# Reading an antibody interface with a BLUF domain, mutation by mutation

The site on this BLUF domain-containing protein from Comamonadaceae poses a mixed chemical problem. Aromatic and aliphatic side chains lie among prolines and exposed backbone, with arginines on a helix and acidic residues in and near the loops. A binder has to cover the greasy surface while compensating the polar groups it strips of water.

Target sequence: MSNDFYCILYCSQLAPSAPFNAVPDIIRTARRFNASNDVTGILVFDGVNFLQHLEGPDIILVELITRIARDSRHVNFRLQYQGRGFGKRRFRSWSMAYAHIEDDEPLKTIQRLEGREAMMHFSELVPSLEIAP

Starting antibody Fv: VH: EVQLVQSGAEVKKPGESLKISCKGSGYTFTRYLIAWVRQMPGKGLEWMGMIFVFNSQARYSPSFQGQVTISADKSITTAYLQWSSLKASDTAMYYCARVKYGLYPIINYWGQGTLVTVSS VL: DIVMTQTPLSSPVTLGQPASISCRSSQSLIYDEGFTVLSWLQQRPGQPPRLLIYKASKRASGVPDRFSGSGAGTDFTLKISRVEAEDVGVYYCMQGYSDPITFGGGTKVEIK

Folding the sequences together gives this model.
């Protein structure tokens, strides 16, 4: 069975100059855009580090990657995976799920990885996340 | 174990300067904000401001803008509240609190308080 | 500034009986239809405040299940199902929806 969605995984860090409302603004903007464009995903944040996984149409995600990379609210953007999704969407009912984690080791560990290995470790992290609505 | 330990009580005269401290331990200091909250004798809680420890940017309630300075020293995991010239009306209990930064702020741990008495 | 109004100012309660505290905000605290940015704090006599409830209804770590929060939008309630002696103190609601953070005036819970 062929996959018909594209996915990305990237990491970054909160910019030193980010305003106090950066995270809520990112989530609000993402939820609005994603709901209109068949995009689903999750943003994970540990107080400094971001990890984001997005699922959706390839044309949309390719364009979205460019906008995300230019966003001044984060630095050290690094795309870790870009390509066809595996199996079914993980966040089908979420235009943008959000999880805050108290331990910075999970995101630091994933940040050292690339490609399928990064995606595998991300997949292993997801069950432990407390997802906010 | 997360702890916020504040400096001891102060007795001051009007016009004197003061800097009180709040030392955090048991967590990664730079991943959180520190808020300062005033409680005047017999009164409720007032938010004075917060510092985003990661970038040392402080934000103040309009009522306290220009009245106090909030700062932090990452190397000793300590936040500060300071006055250049105290007034008798600054007599109060001052709490620091750890604020979880993210989608919305949660004030989840508090210091023991520092009593500041300003009288001639 | 968002004004937080608490009622009653004082709530004398018999040991083992329920207590109910109300908080009303001057504007909606619902963020993106997903959650409400309201917390409840407890301040026991001579102690600093402590977090009881966040997101209007979620208990903080270590908070007994006799404490529950409810409400959405502008009207919120903290309930203590069976008041114990250690529950004496002042309870504050707090909004984190917009800057500046503001608190309710407090409700004193006491044993009669």
């Amino acid at each position: 069975m062929s996959n018909d969605f594209y996915c990305i995984l990237y990491c970054s860090q909160l910019a030193p100059s980010a305003p106090f409302n950066a995270v809520p603004d990112i989530i609000r903007t993402a939820r609005r855009f994603n709901a209109s464009n068949d995009v689903t995903g999750i943003l994970v944040f540990d107080g400094v580090n971001f990890l984001q996984h997005l699922e959706g149409p390839d044309i949309i995600l390719v364009e979205l990657i460019t906008r995300i990379a230019r966003d001044s609210r984060h630095v050290n953007f690094r795309l870790q995976y870009q390509g066809r999704g595996f199996g079914k969407r993980r966040f089908r009912s979420w235009s943008m799920a959000y999880a805050h984690i108290e331990d910075d080791e999970p995101l630091k560990t994933i940040q050292r990885l690339e490609g399928r290995e990064a995606m595998m470790h991300f997949s292993e992290l997801v069950p432990s996340l407390e997802i906010a609505p | 174990e997360v702890q916020l330990v504040q400096s001891g009580a102060e007795v001051k005269k009007p016009g004197e300067s003061l800097k009180i401290s709040c030392k955090g331990s048991g967590y990664t200091f730079t991943r959180y904000l520190i808020a300062w909250v005033r409680q005047m004798p017999g009164k409720g809680l007032e938010w004075m401001g917060m510092i985003f420890v990661f970038n040392s940017q402080a934000r103040y309630s309009p009522s306290f803008q220009g009245q106090v300075t909030i700062s932090a020293d990452k190397s000793i995991t300590t936040a500060y509240l300071q006055w250049s010239s105290l007034k008798a009306s600054d007599t109060a209990m001052y709490y620091c609190a750890r604020v979880k930064y993210g989608l919305y702020p949660i004030i989840n741990y508090w210091g023991q308080g520092t009593l500041v008495t300003v009288s001639s | 500034d968002i004004v937080m109004t608490q009622t009653p100012l004082s709530s004398p309660v018999t040991l083992g009986q329920p207590a109910s505290i109300s908080c009303r905000s001057s504007q909606s605290l619902i963020y993106d239809e997903g959650f409400t940015v309201l917390s409840w704090l407890q301040q026991r006599p001579g102690q600093p405040p402590r977090l009881l409830i966040y997101k209007a209804s979620k208990r903080a770590s270590g908070v007994p299940d006799r404490f529950s929060g409810s409400g959405a939008g502008t009207d919120f309630t903290l309930k203590i199902s069976r008041v114990e002696a250690e529950d004496v103190g002042v309870y504050y609601c707090m909004q984190g929806y917009s800057d500046p953070i503001t608190f309710g005036g407090g409700t004193k819970v006491e044993i009669k």

HC and LC denote the binder's heavy and light chains, and numbering runs sequentially along each chain instead of following an antibody scheme. All structures here are predicted, and the binding outcomes are computed from them, not measured. Each candidate is built on and compared with the incumbent, the best design so far.

## Candidate 1: LC K58T

What LC K58T is predicted to produce is essentially unaltered binding. Neither lysine nor threonine makes a lasting target contact from this CDR-L2 position, which probably explains why the lost charge matters little. Elsewhere, HC R31 comes to rest against target D103. The starting design remains the incumbent.

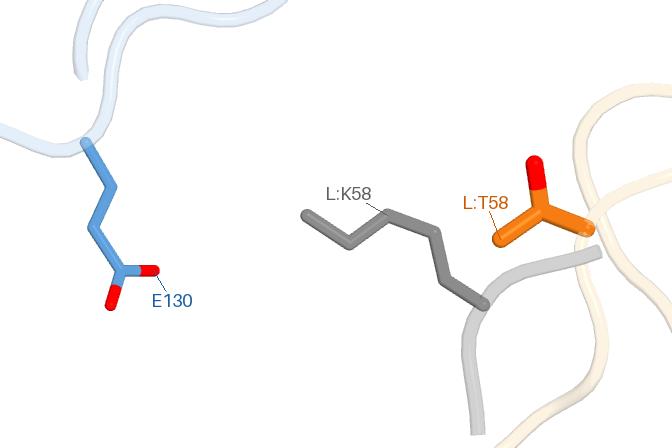
LC K58T is shown near target E130, with the old side chain gray, the new one orange and the target blue. In every panel, a dashed line is a polar contact in that particular model; the description keeps to bonds found in a majority of the models.

## Candidate 2: HC K100H and G102F

With HC K100H and G102F applied, predicted binding is sharply reduced. In the incumbent's CDR-H3, HC K100 lies against target H100 and forms a salt bridge with target E102, while HC G102 grazes target V23, P24, F45, Y98 and H100.

The candidate has no reliable bound structure, so its contacts are unknown. A phenyl ring may not fit where glycine approaches so closely, but the lysine mutation could also contribute. Neither is kept.

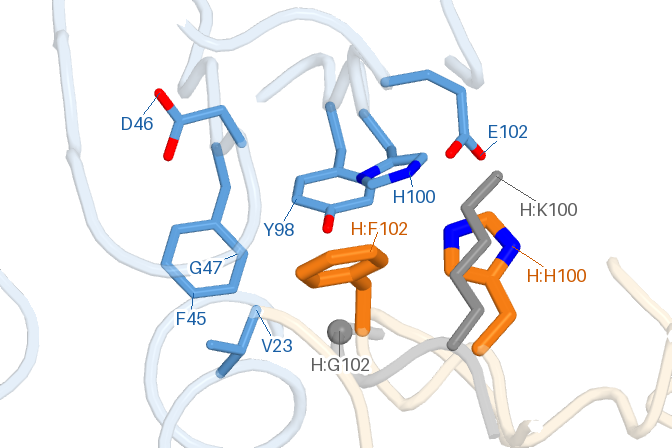
HC K100H and G102F are shown with target V23, F45, Y98, H100 and E102.

## Candidate 3: LC D32R

Put simply, LC D32R is expected to leave this binder sticking about as tightly as before. The CDR-L1 aspartate sits against target R28 and forms a salt bridge with it, whereas arginine only brushes target R31. LC Y31 also stops leaning on target P24, and HC Y101 trades a hydrogen bond to the backbone of target P19 for one to that of V23.

Tolerance of a charge reversal suggests that this salt bridge contributes little overall, perhaps because water competes for it. The incumbent stays.

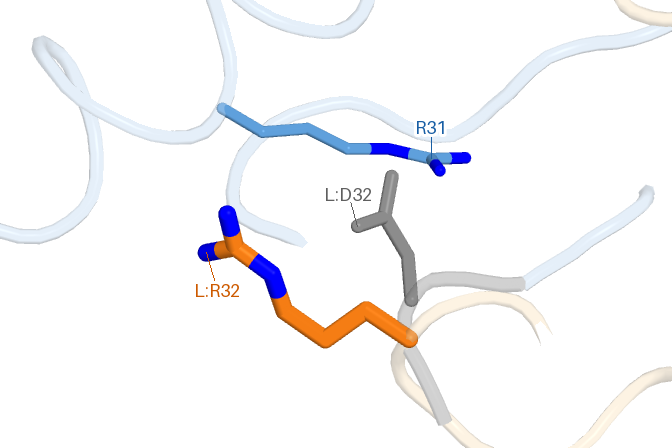
LC D32R is shown beside target R31, with the old binder laid onto the new pose.

## Candidate 4: HC Q57F and K100N

If HC Q57F and K100N are made, binding is predicted to be far poorer. HC Q57 in CDR-H2 skims target P16, S17, A18 and F20, and phenylalanine would put a bulkier, nonpolar group beside that loop. Asparagine at HC 100 cannot reproduce the lysine's salt bridge to target E102.

No dependable complex emerges to show which change is responsible, and both are dropped.

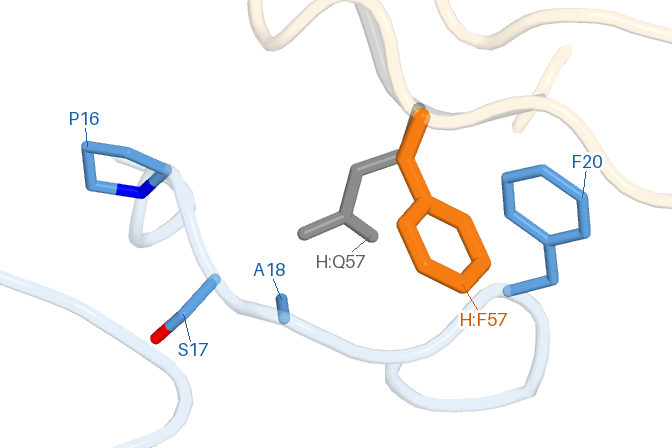
HC Q57F is shown with target P16, S17, A18 and F20, with the candidate laid onto the earlier design's pose.

## Candidate 5: HC Y101H

HC Y101H gives a better predicted binder. The tyrosine contacts target L14, F20, V23 and F45 and hydrogen-bonds to the backbone of target P19 and F20. Histidine keeps the F45 contact and the main-chain hydrogen bond to target H100, but exchanges the rest for packing against target G47 and a hydrogen bond to its backbone. HC R31 also gains contact with target D46 and a hydrogen bond to the backbone of target I101.

The smaller polar ring may let the loop settle more comfortably, despite covering less hydrophobic surface. This candidate becomes the incumbent.

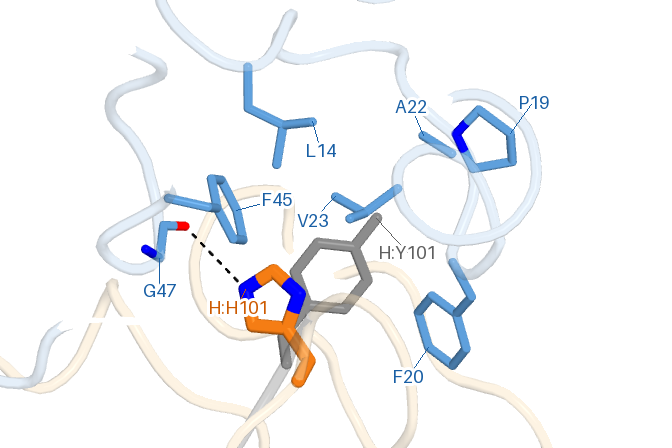
HC Y101H is shown among target L14, P19, F20, V23, F45 and G47.

## Candidate 6: HC F54G

What HC F54G produces in the prediction is weaker binding. The CDR-H2 phenylalanine covers a nonpolar patch formed by target L14, P16 and V48, and glycine makes no sustained contact in its place. HC Q57 now meets target P16, while HC H101 loses its packing against target G47.

Uncovering that patch is the likely cost, possibly compounded by a floppier loop. HC F54 is retained.

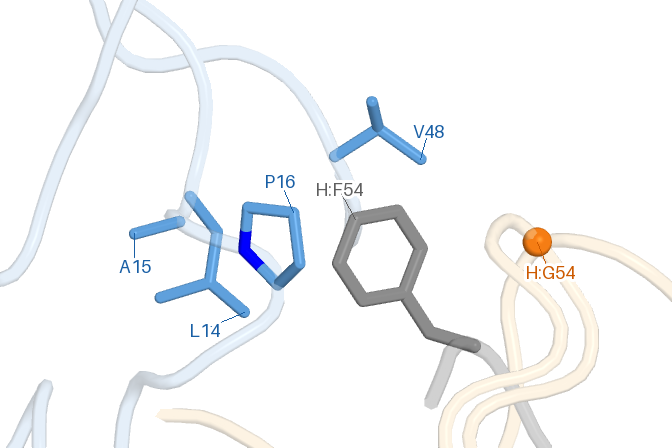
HC F54G is shown with target L14, A15, P16 and V48.

## Candidate 7: HC I51T and L103F

With HC I51T and L103F applied, binding is expected to be greatly reduced. HC 51 has no persistent target contact in either form. At HC 103, phenylalanine meets target P24, I27 and Y98 just as leucine does, and preserves the main-chain hydrogen bond to Y98. LC E33 loses its contact with target R31.

These contacts do not explain so large a drop. The ring could fit awkwardly, or threonine could disturb the support for CDR-H2. Neither mutation goes forward.

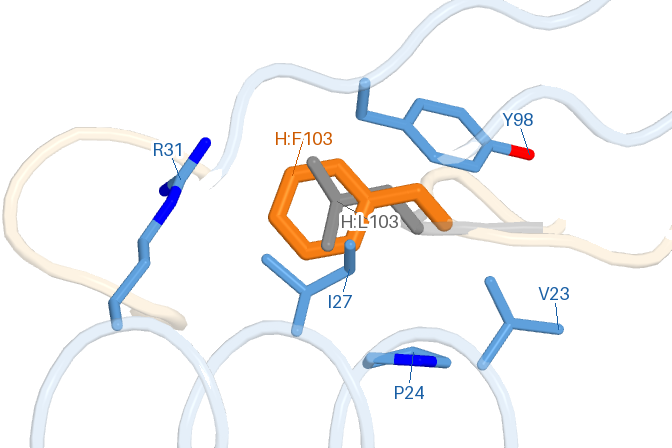
HC L103F is shown with target V23, P24, I27, R31 and Y98.

## Candidate 8: HC G102A

Put simply, HC G102A is predicted to make this binder stick far less tightly. Glycine lightly touches target V23, P24, F45 and Y98, and with alanine there is no trustworthy bound arrangement.

Here the change is isolated, and it amounts to one methyl group. Either there is no room for a side chain, or CDR-H3 may need a backbone conformation that favors glycine; both readings are inferences. Faint contacts do not necessarily mean spare space. The incumbent keeps its glycine.

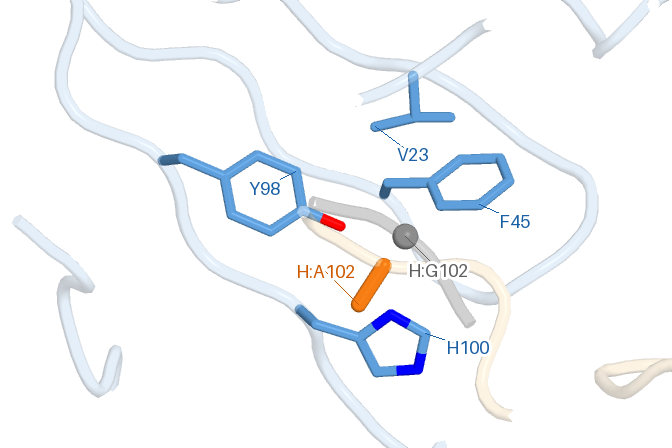
HC G102A is shown with target V23, F45, Y98 and H100.

## Candidate 9: HC F54R

If HC F54R is made, binding is expected to be poorer. Arginine still reaches target V48 but gives up the phenylalanine's contacts with target L14 and P16. HC F52 also loses target L14, and HC R31 loses its hydrogen bond to the backbone of target I101.

Taken with the glycine result, this suggests that the patch prefers a broad nonpolar face, which a flexible charged chain supplies poorly. The mutation is discarded.

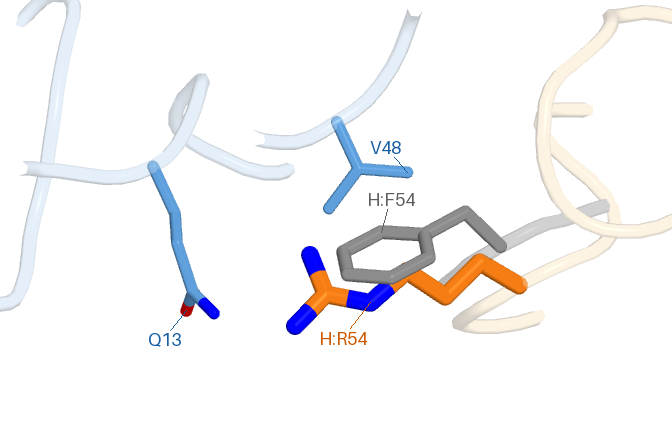
HC F54R is shown with target Q13 and V48, with the old binder laid onto the new pose.

## Candidate 10: HC H101Y and G102I

HC H101Y with G102I gives a much worse predicted binder. The pair removes the histidine that engages target F45 and G47 and introduces a branched side chain where glycine skirts target V23, P24, F45 and Y98. The candidate cannot be placed on the target with confidence.

Tyrosine at HC 101 allows a defined interface in the starting design, whereas even alanine at HC 102 is poorly tolerated, so isoleucine is the stronger suspect. The incumbent stands.

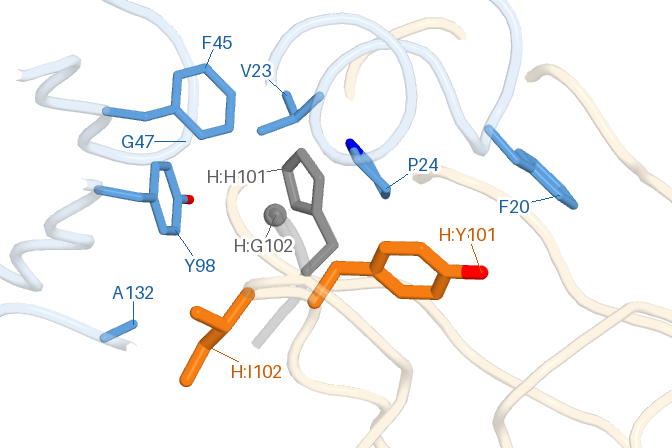
HC H101Y and G102I are shown with target F20, V23, P24, F45, G47 and Y98.

## Candidate 11: HC R31N and K100S

What HC R31N and K100S produce together is tighter modelled binding. In CDR-H1, arginine hydrogen-bonds to the backbone of target D46, I101 and E102 and lies against target D46, G47 and D104. Asparagine instead nestles against G47 and V48 and hydrogen-bonds to D104. Serine at HC 100 keeps contact with target H100 but loses the salt bridge to target E102.

The neighbors adjust. HC N108 gains a hydrogen bond to target E102, HC Y32 switches from that residue's side chain to its backbone, and HC Y104 meets target Y98. HC H101 lets go of target G47. Shorter side chains may allow a better polar network, though neither mutation can be credited alone. Both enter the new incumbent, alongside HC Y101H.

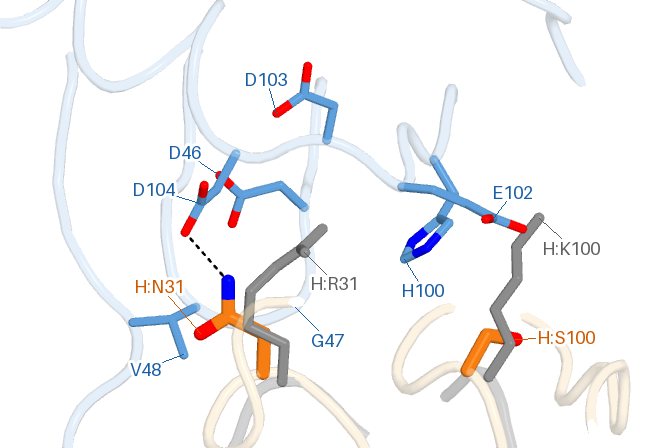
HC R31N and K100S are shown with target D46, G47, V48, H100, E102 and D104.

## Candidate 12: HC L103I

With HC L103I applied, computed binding is reduced. Isoleucine retains leucine's contacts with target P24, I27 and Y98 and adds target V23, but the hydrogen bond from its backbone to Y98 disappears.

Its shape may nudge the main chain out of position, costing more than the extra nonpolar contact repays. The incumbent keeps leucine.

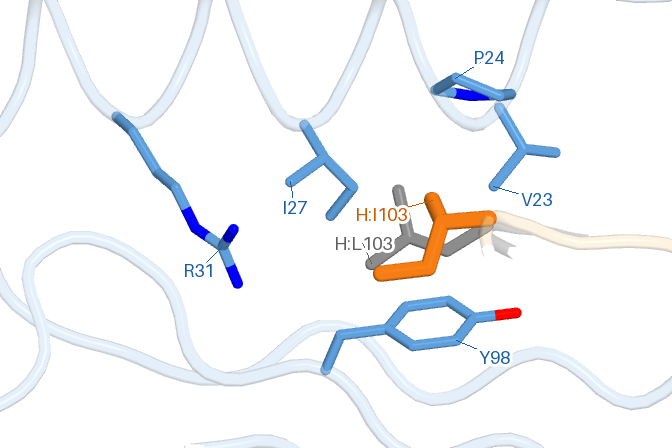
HC L103I is shown with target V23, P24, I27, R31 and Y98.

## Candidate 13: HC N31R, F52Y and A58T

Put simply, HC N31R, F52Y and A58T are predicted to make this binder stick much less tightly. Arginine regains hydrogen bonds to the backbone of target D46 and E102 but lacks asparagine's bond to target D104. Tyrosine at HC 52 preserves contact with target L14 and F20 and adds a hydrogen bond to the backbone of target G47. HC 58 loses its glancing contact with target F20.

Meanwhile, HC T28 loses its hydrogen bond to target D104, and HC Y32 and N108 lose theirs to target E102. Disruption of that network plausibly outweighs the gains, but no single mutation is isolated as the cause. None is kept.

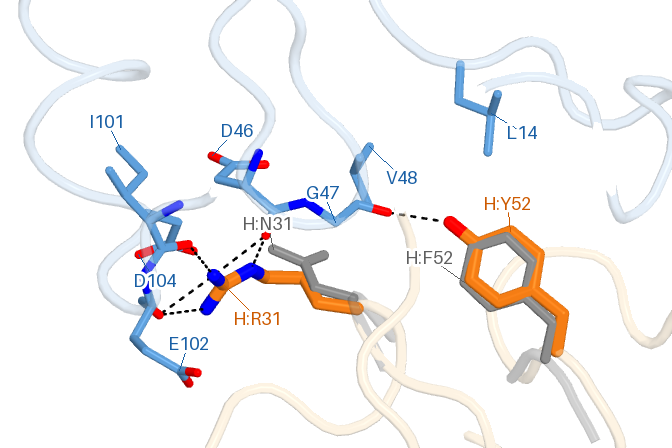
HC N31R and F52Y are shown with target L14, D46, G47, V48, E102 and D104.

## Candidate 14: HC N31D, HC G102P and LC Y54F

If HC N31D, HC G102P and LC Y54F are made, predicted binding is far poorer. The complex is too uncertain to read, so any explanation rests on the incumbent's contacts. Aspartate would put a negative charge beside target D104, proline would add bulk and constrain the backbone at HC 102, and phenylalanine would remove the hydroxyl through which framework residue LC Y54 bonds to target E130.

The alanine result makes proline a likely contributor without clearing the others. The incumbent is unchanged.

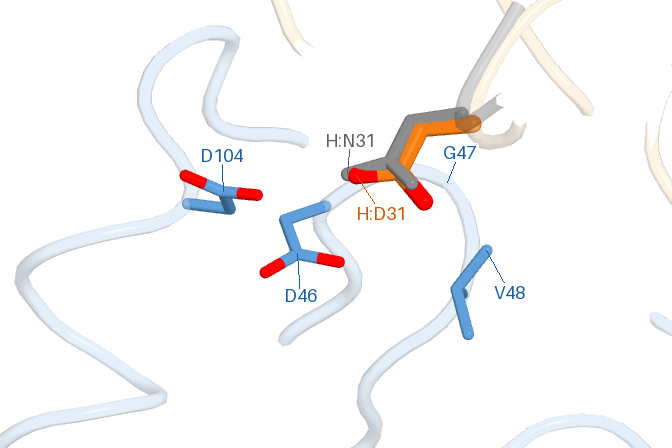
HC N31D is shown with target D46, G47, V48 and D104, with the candidate laid onto the earlier design's pose.

## Candidate 15: HC R59K, S100R and L103V

HC R59K, S100R and L103V give a better predicted binder. Lysine at HC 59 rests on target F20, as arginine does. Arginine at HC 100 keeps serine's contact with target H100 and extends to target E102, which HC Y32 now lies against too. Valine at HC 103 gives up target P24 and I27 but preserves both the packing and the main-chain hydrogen bond with target Y98.

Fuller coverage of target E102 may help, although the individual contributions are unresolved. Valine also suggests that beta branching alone does not explain the isoleucine result. All three mutations are carried forward.

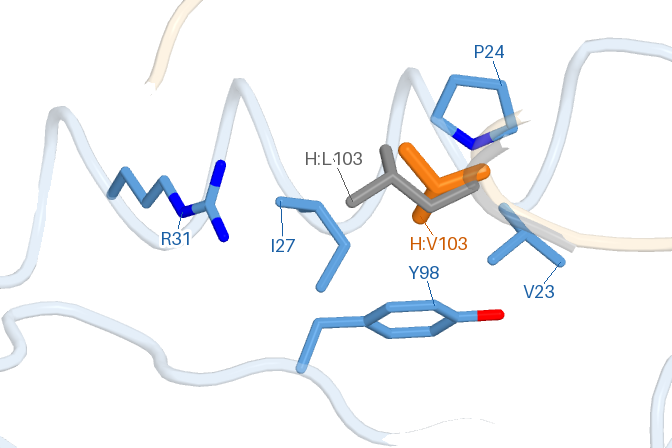
HC L103V is shown with target V23, P24, I27, R31 and Y98.

## The resulting design: HC R31N, R59K, K100R, Y101H and L103V

Candidate 15 is the best overall, with a confidently modelled interface and far better predicted binding than the start. Its light chain is unchanged.

Final sequence: VH: EVQLVQSGAEVKKPGESLKISCKGSGYTFTNYLIAWVRQMPGKGLEWMGMIFVFNSQAKYSPSFQGQVTISADKSITTAYLQWSSLKASDTAMYYCARVRHGVYPIINYWGQGTLVTVSS VL: DIVMTQTPLSSPVTLGQPASISCRSSQSLIYDEGFTVLSWLQQRPGQPPRLLIYKASKRASGVPDRFSGSGAGTDFTLKISRVEAEDVGVYYCMQGYSDPITFGGGTKVEIK

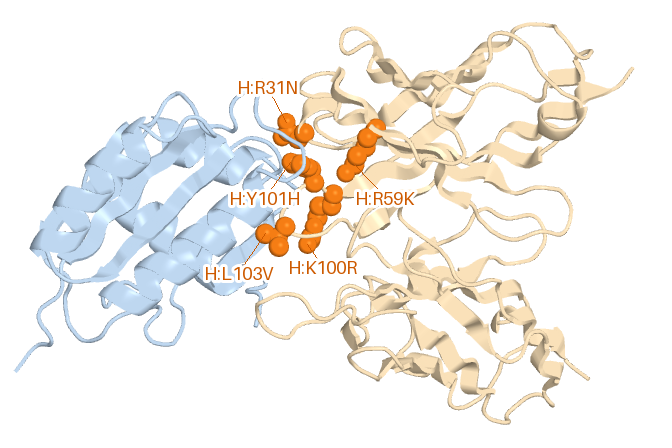
The whole final complex is shown with the target pale blue, the binder pale orange and side chains that differ from the start as orange spheres.

## What this target wants from a binder

The predictions favor a compact CDR-H3 against target F45, Y98 and H100. That means histidine over tyrosine at HC 101, glycine at HC 102, and a modest aliphatic residue at HC 103 that preserves the backbone hydrogen bond to target Y98. They also favor nonpolar cover for target L14, P16, F20 and V48, supplied by HC L33, F52 and F54, with the most direct evidence for F54.

Around target E102 and D104, the favored arrangement is a polar network involving HC T28, N31, Y32 and N108. HC R100 lies against E102, but in the final design the salt bridge comes from HC R98. The light chain adds polar contacts to target R28, R31 and E130, although the charge at LC 32 appears negotiable.

Above all, the predictions argue against adding a side chain at HC 102. They also disfavor glycine or arginine at HC 54 and isoleucine at HC 103. Phenylalanine at HC 103 and arginine at HC 31 deserve caution, though the evidence against them comes only from combined mutations.